# Side-chain replacements in a minibinder against a bacterial DUF7768 domain-containing protein

The target is a DUF7768 domain-containing protein from bacteria.

Target sequence: MKRVFICSPFAGDIERNVEVAKKLCRMAMDQGYAPFAPHLLYPRFVDDHDPQQRSAGISCGLAYMETCSEVWAFTGNGISKGMQQELSHAREIGQTIVEIHEVE

Starting binder sequence: SPNMTPEERERARNERKRADLLAQLPRKQAEYKEYVAMLAEAQRQFAESGGDPELGQEIATLQDDIDDTEGQYANALQQLAAIP

Predicted complex (target, then binder):
Amino acid sequence: MKRVFICSPFAGDIERNVEVAKKLCRMAMDQGYAPFAPHLLYPRFVDDHDPQQRSAGISCGLAYMETCSEVWAFTGNGISKGMQQELSHAREIGQTIVEIHEVE
Amino acid sequence: SPNMTPEERERARNERKRADLLAQLPRKQAEYKEYVAMLAEAQRQFAESGGDPELGQEIATLQDDIDDTEGQYANALQQLAAIP
Repeated sequence: MKRVFICSPFAGDIERNVEVAKKLCRMAMDQGYAPFAPHLLYPRFVDDHDPQQRSAGISCGLAYMETCSEVWAFTGNGISKGMQQELSHAREIGQTIVEIHEVE
Repeated sequence: SPNMTPEERERARNERKRADLLAQLPRKQAEYKEYVAMLAEAQRQFAESGGDPELGQEIATLQDDIDDTEGQYANALQQLAAIP
């Protein structure tokens, strides 16, 4: 089963950004992929206000990206700073990036 | 519904999107205000500490979050204005 990394915003309107991330995960599952959305996982047990914990969560997410076949980037709300870091890493390791502009 | 005309479906979609965008605006404003307040406090502590590097990193992170929130708000306004 192909693994896909979900790259979408978190900071800002967190409730809406989480809803978008969930929709992207469901879309991936409906296509037979295994989605991984680090921003649906790490905030449950790392404090994003602590720079050290935030950095550790980002590093863990990038480690899982390296095991994924492709990256799904949601661009419909712009590209956040966190997304820029993830997309830079994806390009560096030669991942396929799929841009998604809208979710229902 | 299968009984709607194409025009009626498009209008209903636009009305739902407008309502959703309008509901997003106050949440985005609240997050923005929270980040700005946190930034102001971190800046005060940074000055009092004589430039603690950990506070400097927190300031940089908060500035990124503020920029992202501003971009999301501007994007929501742009989408709202684009609805017929």

All structures and effects on binding here are computed, not measured, and reflect how a structure prediction model judges the interface.

## Q24L, R27M and Q57E

Together, Q24L, R27M and Q57E are predicted to be strongly deleterious relative to the starting design, our initial reference. There, binder Gln24 and Arg27 sit on helix 1, with Gln24 against target Arg16 and Arg27 salt-bridged to target Asp13 and Glu15. Binder Gln57, on helix 2, rests on target Pro51.

The variant cannot be placed reliably, so its contacts are unknown. Losing a positive charge beside an acidic patch is one plausible cause.

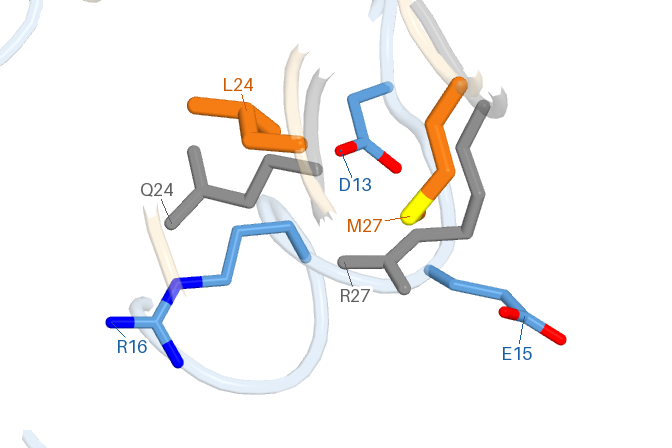
R27M and Q24L overlaid on the reference pose, with old side chains in gray, new ones in orange and target Asp13, Glu15 and Arg16 in blue. The close-ups each come from a single predicted structure, whose polar contacts are dashed; the description keeps to bonds found in a majority of the models.

## D20Q, Y35K and D68L

The combination of D20Q, Y35K and D68L is computed to be highly unfavorable. In the reference, binder Asp20 pairs with target Arg16, and binder Tyr35 hydrogen-bonds to the backbone of target Gly12. Binder Asp68 lies against target Ser80 and Lys81, accepting a hydrogen bond from the lysine's backbone.

No trustworthy complex emerges. Glutamine cannot keep the salt bridge and a leucine side chain cannot accept a hydrogen bond, but the individual costs cannot be separated.

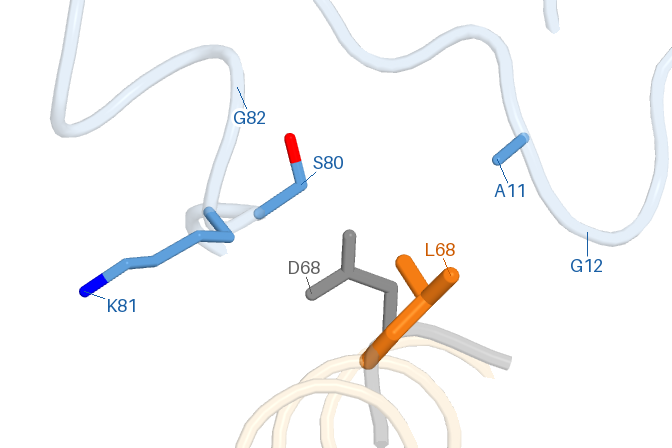
D68L beside target Ala11, Gly12, Ser80, Lys81 and Gly82.

## E58A

E58A is predicted to be beneficial, and this variant becomes the reference. On binder helix 2, Glu58 only grazes target His49 and Pro51, whereas alanine settles against the proline. A methyl group may suit that nonpolar ring better than a long, charged side chain does. The gain comes even though binder Tyr35 and Gln72 lose hydrogen bonds to the target backbone at Gly12 and Asp13, respectively.

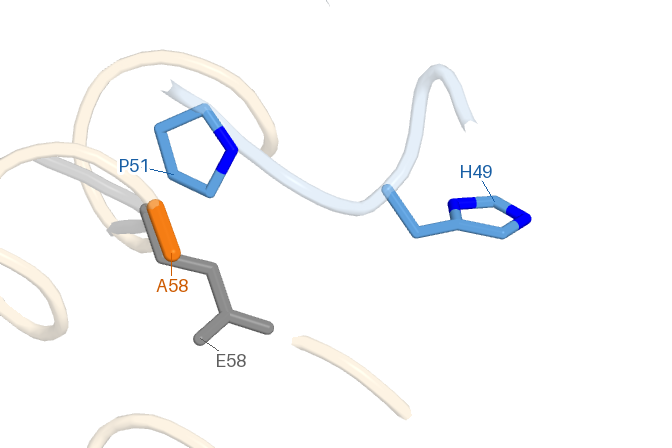
E58A with target His49 and Pro51.

## Y35L

Y35L is computed to be unfavorable, so tyrosine stays. In the reference, this helix 1 residue makes only glancing contact with target Ala11, Gly12 and Ile14, and leucine is just as loosely engaged with target His49. Elsewhere, binder Asn75 loses a hydrogen bond to the backbone of target Gly76, and binder Gln79 loses its bond to target Asn77. The cost may therefore be indirect, through a shift in how the binder sits.

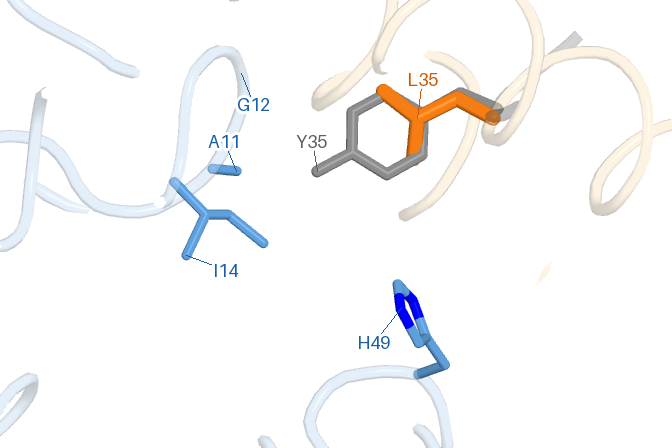
Y35L among target Ala11, Gly12, Ile14 and His49.

## R27Y, E31V and Q72E

A variant carrying R27Y, E31V and Q72E is predicted to be severely deleterious. In the reference, binder Arg27 pairs with target Asp13, and binder Glu31 hydrogen-bonds to the target backbone from Gly12 to Ile14, despite the nearby negative charge of Asp13. Binder Gln72 bonds to target Asn17 and the backbone of target Ala11.

The model finds no dependable placement for the variant. Disrupted polar contacts are a likely reason, since the valine side chain cannot hydrogen-bond and glutamate lacks glutamine's donor group.

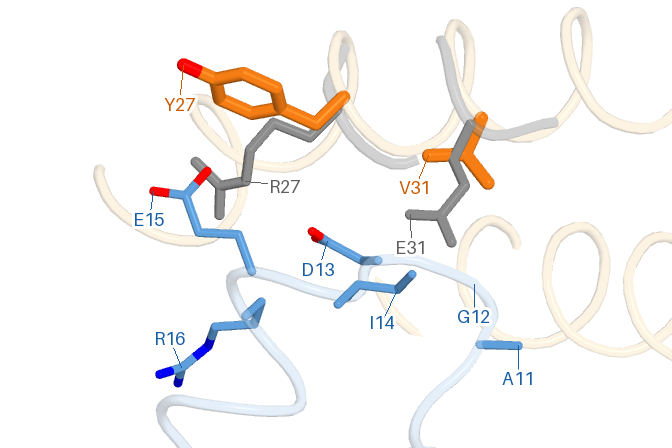
E31V and R27Y overlaid on the reference pose, with the target stretch from Ala11 to Arg16.

## E31R, D67L and Q72H

E31R, D67L and Q72H are jointly computed to be very unfavorable. Binder Asp67 only brushes target Lys81 in the reference, while binder Glu31 and Gln72 hydrogen-bond to the target loop around Gly12. Arginine reverses the charge at position 31, and histidine changes the reach and geometry at position 72. Either could upset that loop's contacts, but the variant's binding mode is too uncertain to tell.

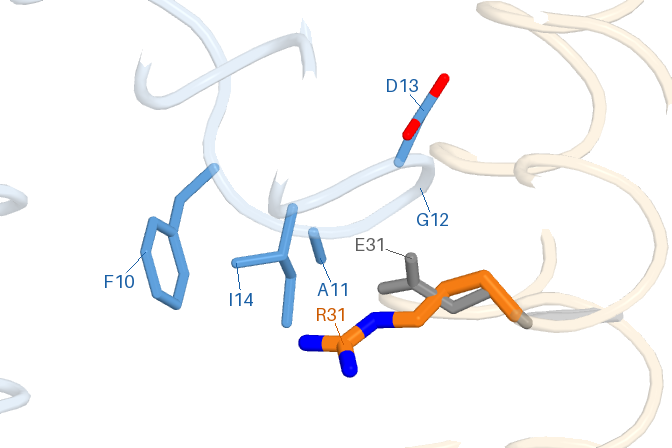
E31R superimposed on the reference pose, beside target residues Phe10 to Ile14.

## T61F

T61F is predicted to be strongly beneficial and joins E58A in the reference. On binder helix 2, threonine touches only target Arg54. Phenylalanine keeps that contact and also reaches target Pro51 and Ile58, while binder Glu54 gains contact with target Gln52.

The proline ring, the aliphatic stem of the arginine and the isoleucine offer a largely nonpolar surface along a target helix. A broad aromatic ring probably covers it much better than a short side chain can.

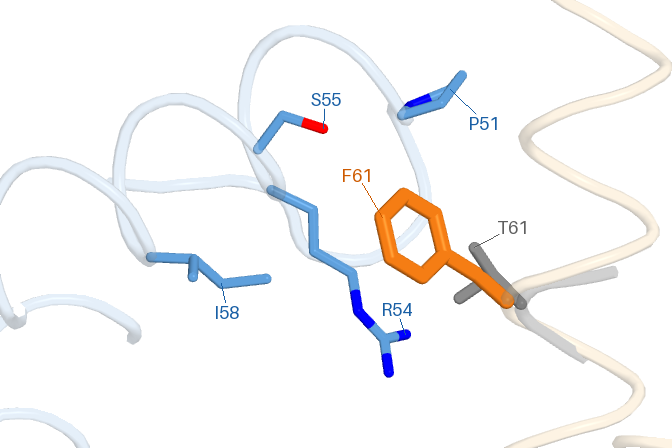
T61F next to target Pro51, Arg54, Ser55 and Ile58.

## Q24Y, M38S and D65Q

Combining Q24Y, M38S and D65Q is computed to be highly unfavorable. The reference has binder Gln24 against target Arg16 and binder Met38 against target His49. Binder Asp65 touches target Ala11 and forms a salt bridge with target Arg54. Shortening the methionine and neutralizing the aspartate could both matter, though without a credible model of the complex no single replacement can be blamed.

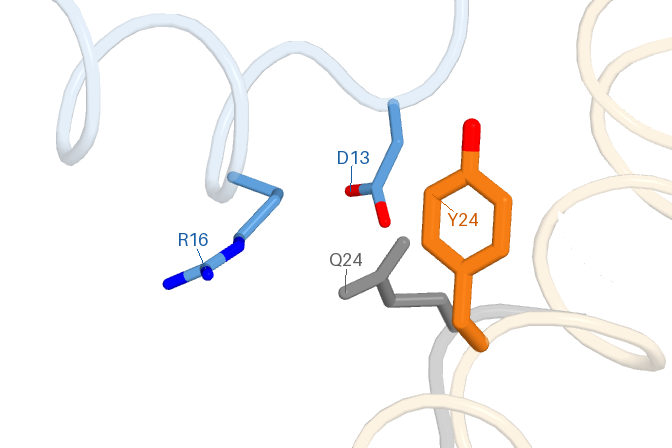
Q24Y laid over the reference pose, with target Asp13 and Arg16.

## D68E

D68E is predicted to be strongly deleterious. Glutamate on binder helix 2 still touches target Ser80, but loses the aspartate's packing and backbone hydrogen bond with target Lys81. Binder Gln79 also loses its bond to target Asn77, and new contacts from binder Lys28 and Gln72 to target Gly12 do not compensate.

Since the charge is unchanged, geometry is the likely issue. One extra methylene may carry the carboxylate past the backbone amide it needs to meet.

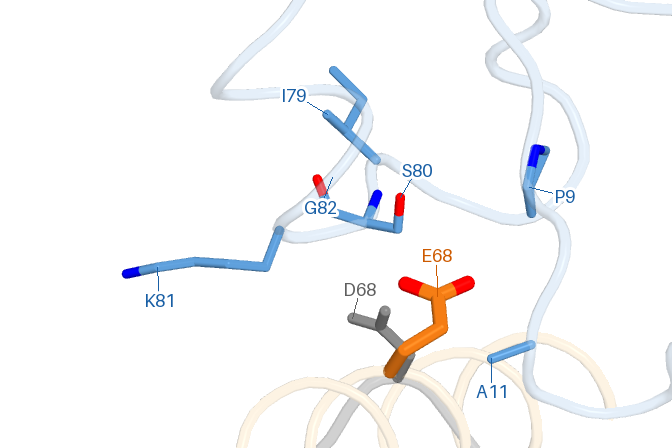
D68E with target Pro9, Ala11 and the stretch from Ile79 to Gly82.

## E31Q, A58I and D64L

The set E31Q, A58I and D64L is computed to be unfavorable. The new side chains keep their respective contacts with target Gly12, Pro51 and Lys81, but binder Gln31 lacks the glutamate's hydrogen bonds to the target backbone. Binder Phe61 also separates from target Ile58, and binder Glu54 from target Gln52. Either the lost bonds or the looser packing could account for the result.

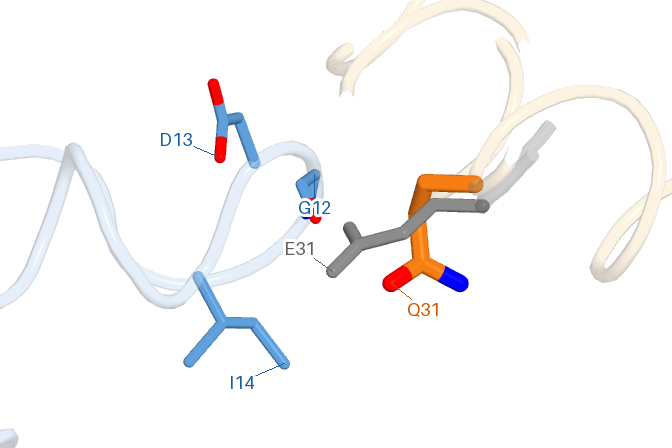
E31Q beside target Gly12, Asp13 and Ile14.

## A58D

A58D is predicted to be neutral, and the reference keeps alanine. Aspartate rests on target Pro51 as alanine does, while binder Tyr35 and Gln72 pick up contacts with target Ala11 and Gly12, respectively. A carboxylate is thus tolerated here, at least with binder Phe61 present, so charge removal alone is a poor explanation for the earlier gain from E58A.

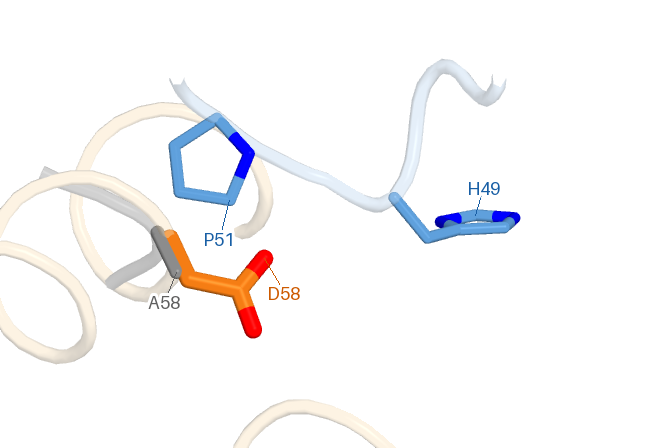
A58D near target His49 and Pro51.

## F61E

F61E is computed to be very unfavorable. The binder's ring spans target Pro51, Arg54 and Ile58 in the reference, and with glutamate there the model no longer settles on a bound arrangement. An acid might seem a natural partner for the arginine, but the result suggests that this patch needs nonpolar coverage, with binder Asp65 already supplying a countercharge.

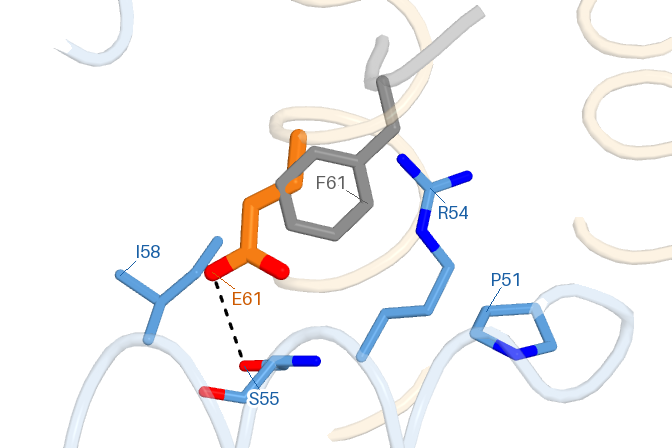
F61E with target Pro51, Arg54, Ser55 and Ile58.

## A58L

For A58L, the predicted effect is neutral, so alanine again stays. Leucine keeps the contact with target Pro51 and extends to target His49, with no computed benefit from the added reach. Binder position 58 appears to accept side chains of quite different size and polarity, and the contacts do not fully explain why glutamate fares worse.

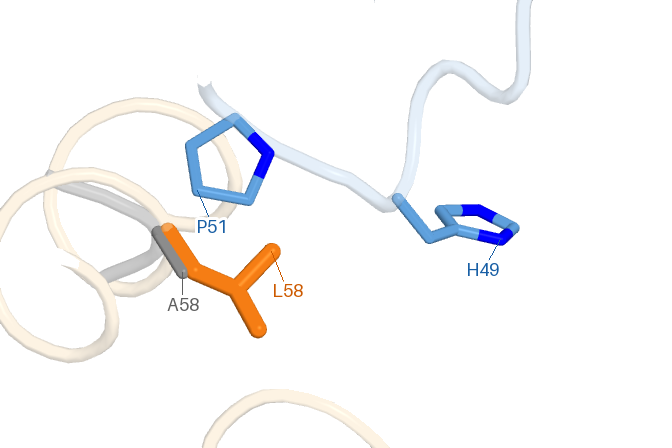
A58L alongside target His49 and Pro51.

## Q24R, K28L and E54Y

Q24R, K28L and E54Y together are predicted to be beneficial, and all three enter the reference. Binder Arg24 keeps the contact with target Arg16, adds target Asp13 and hydrogen-bonds to target Asn77. Binder Leu28 gives up the lysine's salt bridge to target Asp13 but lies against both that residue and target Gly12. At binder position 54, tyrosine meets target Asp50 and Pro51 in place of Gln52.

Binder Asp20 also gains packing with target Arg16, and binder Gln72 regains its bond to the backbone of target Asp13. A closer fit around that loop may explain the gain, although this variant isolates no replacement.

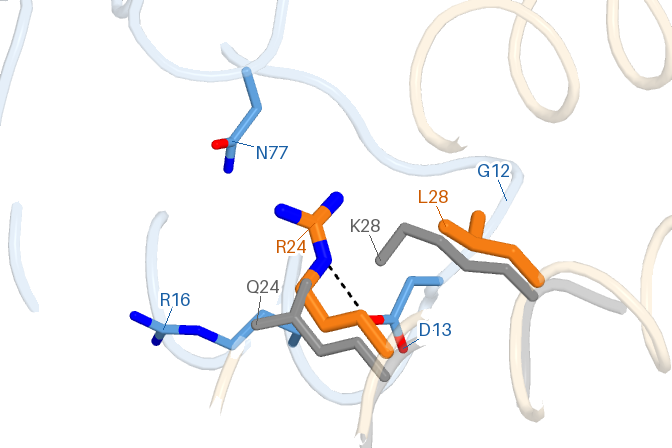
Q24R and K28L with target Gly12, Asp13, Arg16 and Asn77.

## R24H, Q57M and D65W

Introducing R24H, Q57M and D65W is computed to be strongly unfavorable. The variant has no reliable docking geometry, so only the old contacts offer clues. Histidine may be too short to reach target Asn77, while methionine could plausibly preserve the contact with target Pro51. Tryptophan removes the charge that pairs with target Arg54 and puts considerable bulk beside target Ala11.

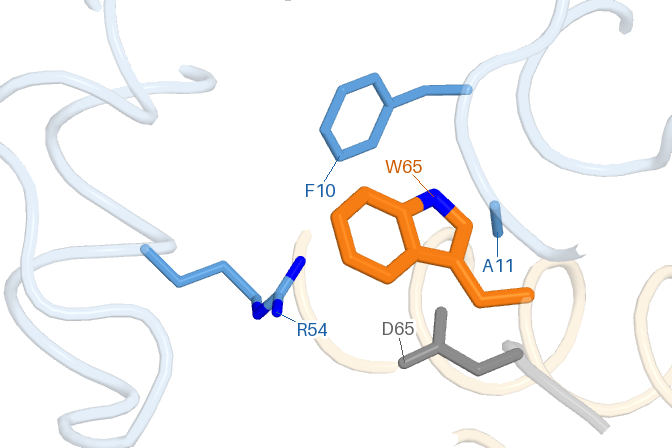
D65W next to target Phe10, Ala11 and Arg54.

## D65P

D65P is predicted to be severely deleterious. Proline loses the salt bridge to target Arg54 and only skims target Ala11. Binder Asp64 pairs with the arginine instead, but binder Arg24 and Phe61 lose contact with target Asp13 and Ile58, respectively. Because proline also tends to distort helices, this variant cannot distinguish the lost charge from damage to binder helix 2.

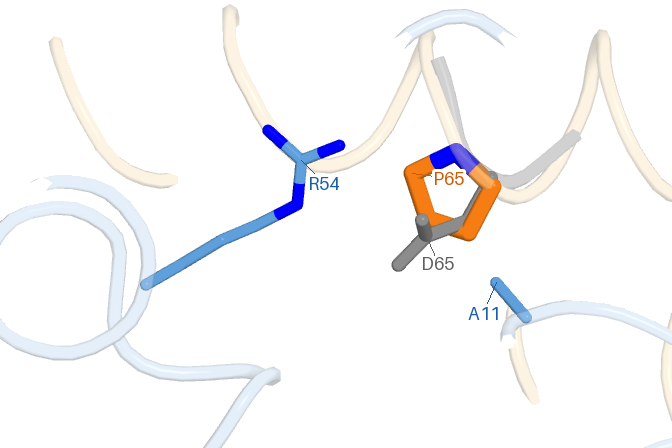
D65P with target Ala11 and Arg54.

## R27G, Q57R and T69S

As a group, R27G, Q57R and T69S are computed to be highly unfavorable. Glycine at binder position 27 abandons both the packing and the salt bridge with target Asp13. Binder Arg57 still touches target Pro51, but binder Ser69 retains little of the threonine's contact with target Gly12. Binder Asp20, Arg24 and Gln72 lose contacts nearby as well, suggesting a general loosening around target Asp13 and Arg16.

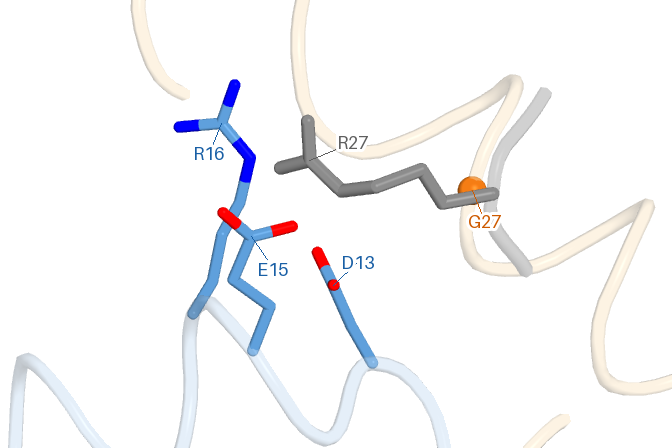
R27G opposite target Asp13, Glu15 and Arg16.

## Y54G

Y54G is predicted to be neutral, and the reference retains tyrosine. The binder's ring lies against target Asp50 and Pro51, whereas glycine hardly reaches the proline, so that packing appears dispensable. By inference, the earlier gain from Q24R, K28L and E54Y owes more to one or both helix 1 replacements, although a benefit from simply removing binder Glu54 remains possible.

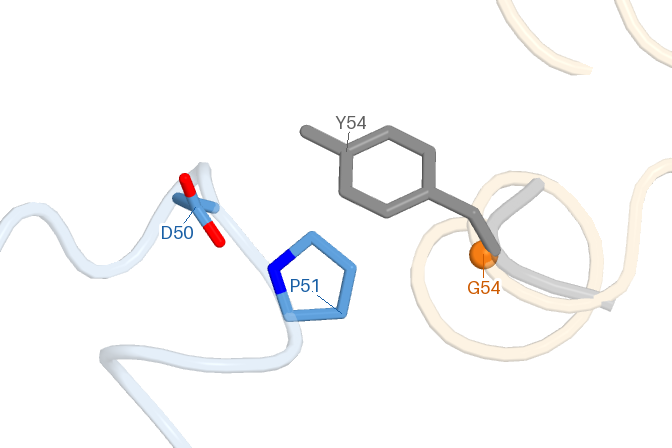
Y54G beside target Asp50 and Pro51.

## D65Q

On its own, D65Q is computed to be very unfavorable. Glutamine forms no salt bridge with target Arg54 and keeps only a faint contact with target Ala11. Binder Ala58 and Phe61 also pull away from target Pro51, and the phenylalanine loses target Ile58. Glutamine is comfortable in helices, so this result points more clearly than D65P to a need for the short, charged side chain.

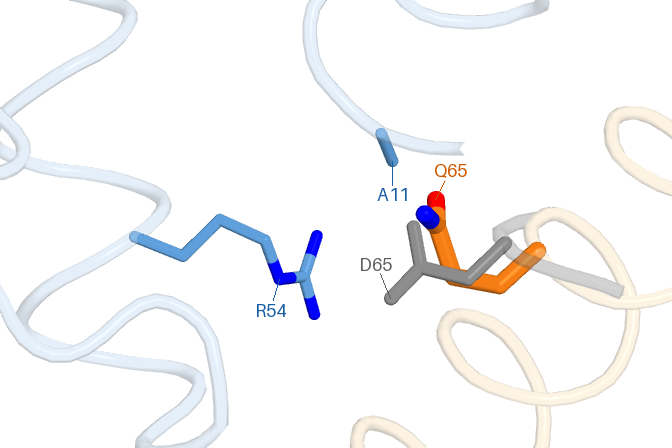
D65Q near target Ala11 and Arg54.

## The design with Q24R, K28L, E54Y, E58A and T61F

The best design overall carries Q24R, K28L, E54Y, E58A and T61F. It is computed to be far more favorable than the starting binder, and its interface is predicted with confidence.

Final binder sequence: SPNMTPEERERARNERKRADLLARLPRLQAEYKEYVAMLAEAQRQFAESGGDPYLGQAIAFLQDDIDDTEGQYANALQQLAAIP

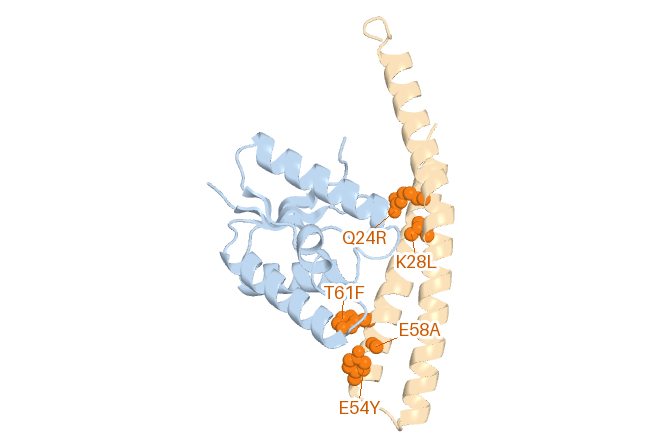
The whole final complex, with the target in pale blue, the binder in pale orange and side chains that differ from the start as orange spheres.

## What the predictions favor against this target

The clearest preferences lie on binder helix 2, where single replacements have large predicted effects. Position 61 favors a large nonpolar side chain, here phenylalanine, over target Pro51, Arg54 and Ile58. Position 65 favors aspartate paired with target Arg54, and position 68 favors aspartate, whose length seems to suit the backbone of target Lys81.

Around the target stretch from Ala11 to Asn17, the predictions favor binder Arg27 as a countercharge, Glu31 and Gln72 as hydrogen-bonding side chains, and Arg24 with Leu28 for close packing. These assignments are less certain because they come from combined replacements. Binder position 35 prefers tyrosine to leucine despite little direct contact. There is more freedom at binder position 54, which accepts tyrosine or glycine, and at position 58, which accepts alanine, aspartate or leucine.

The predictions argue against glutamate at binder positions 58, 61 and 68, against glutamine or proline at position 65, and against replacing several polar partners of the target's Gly12 loop at once.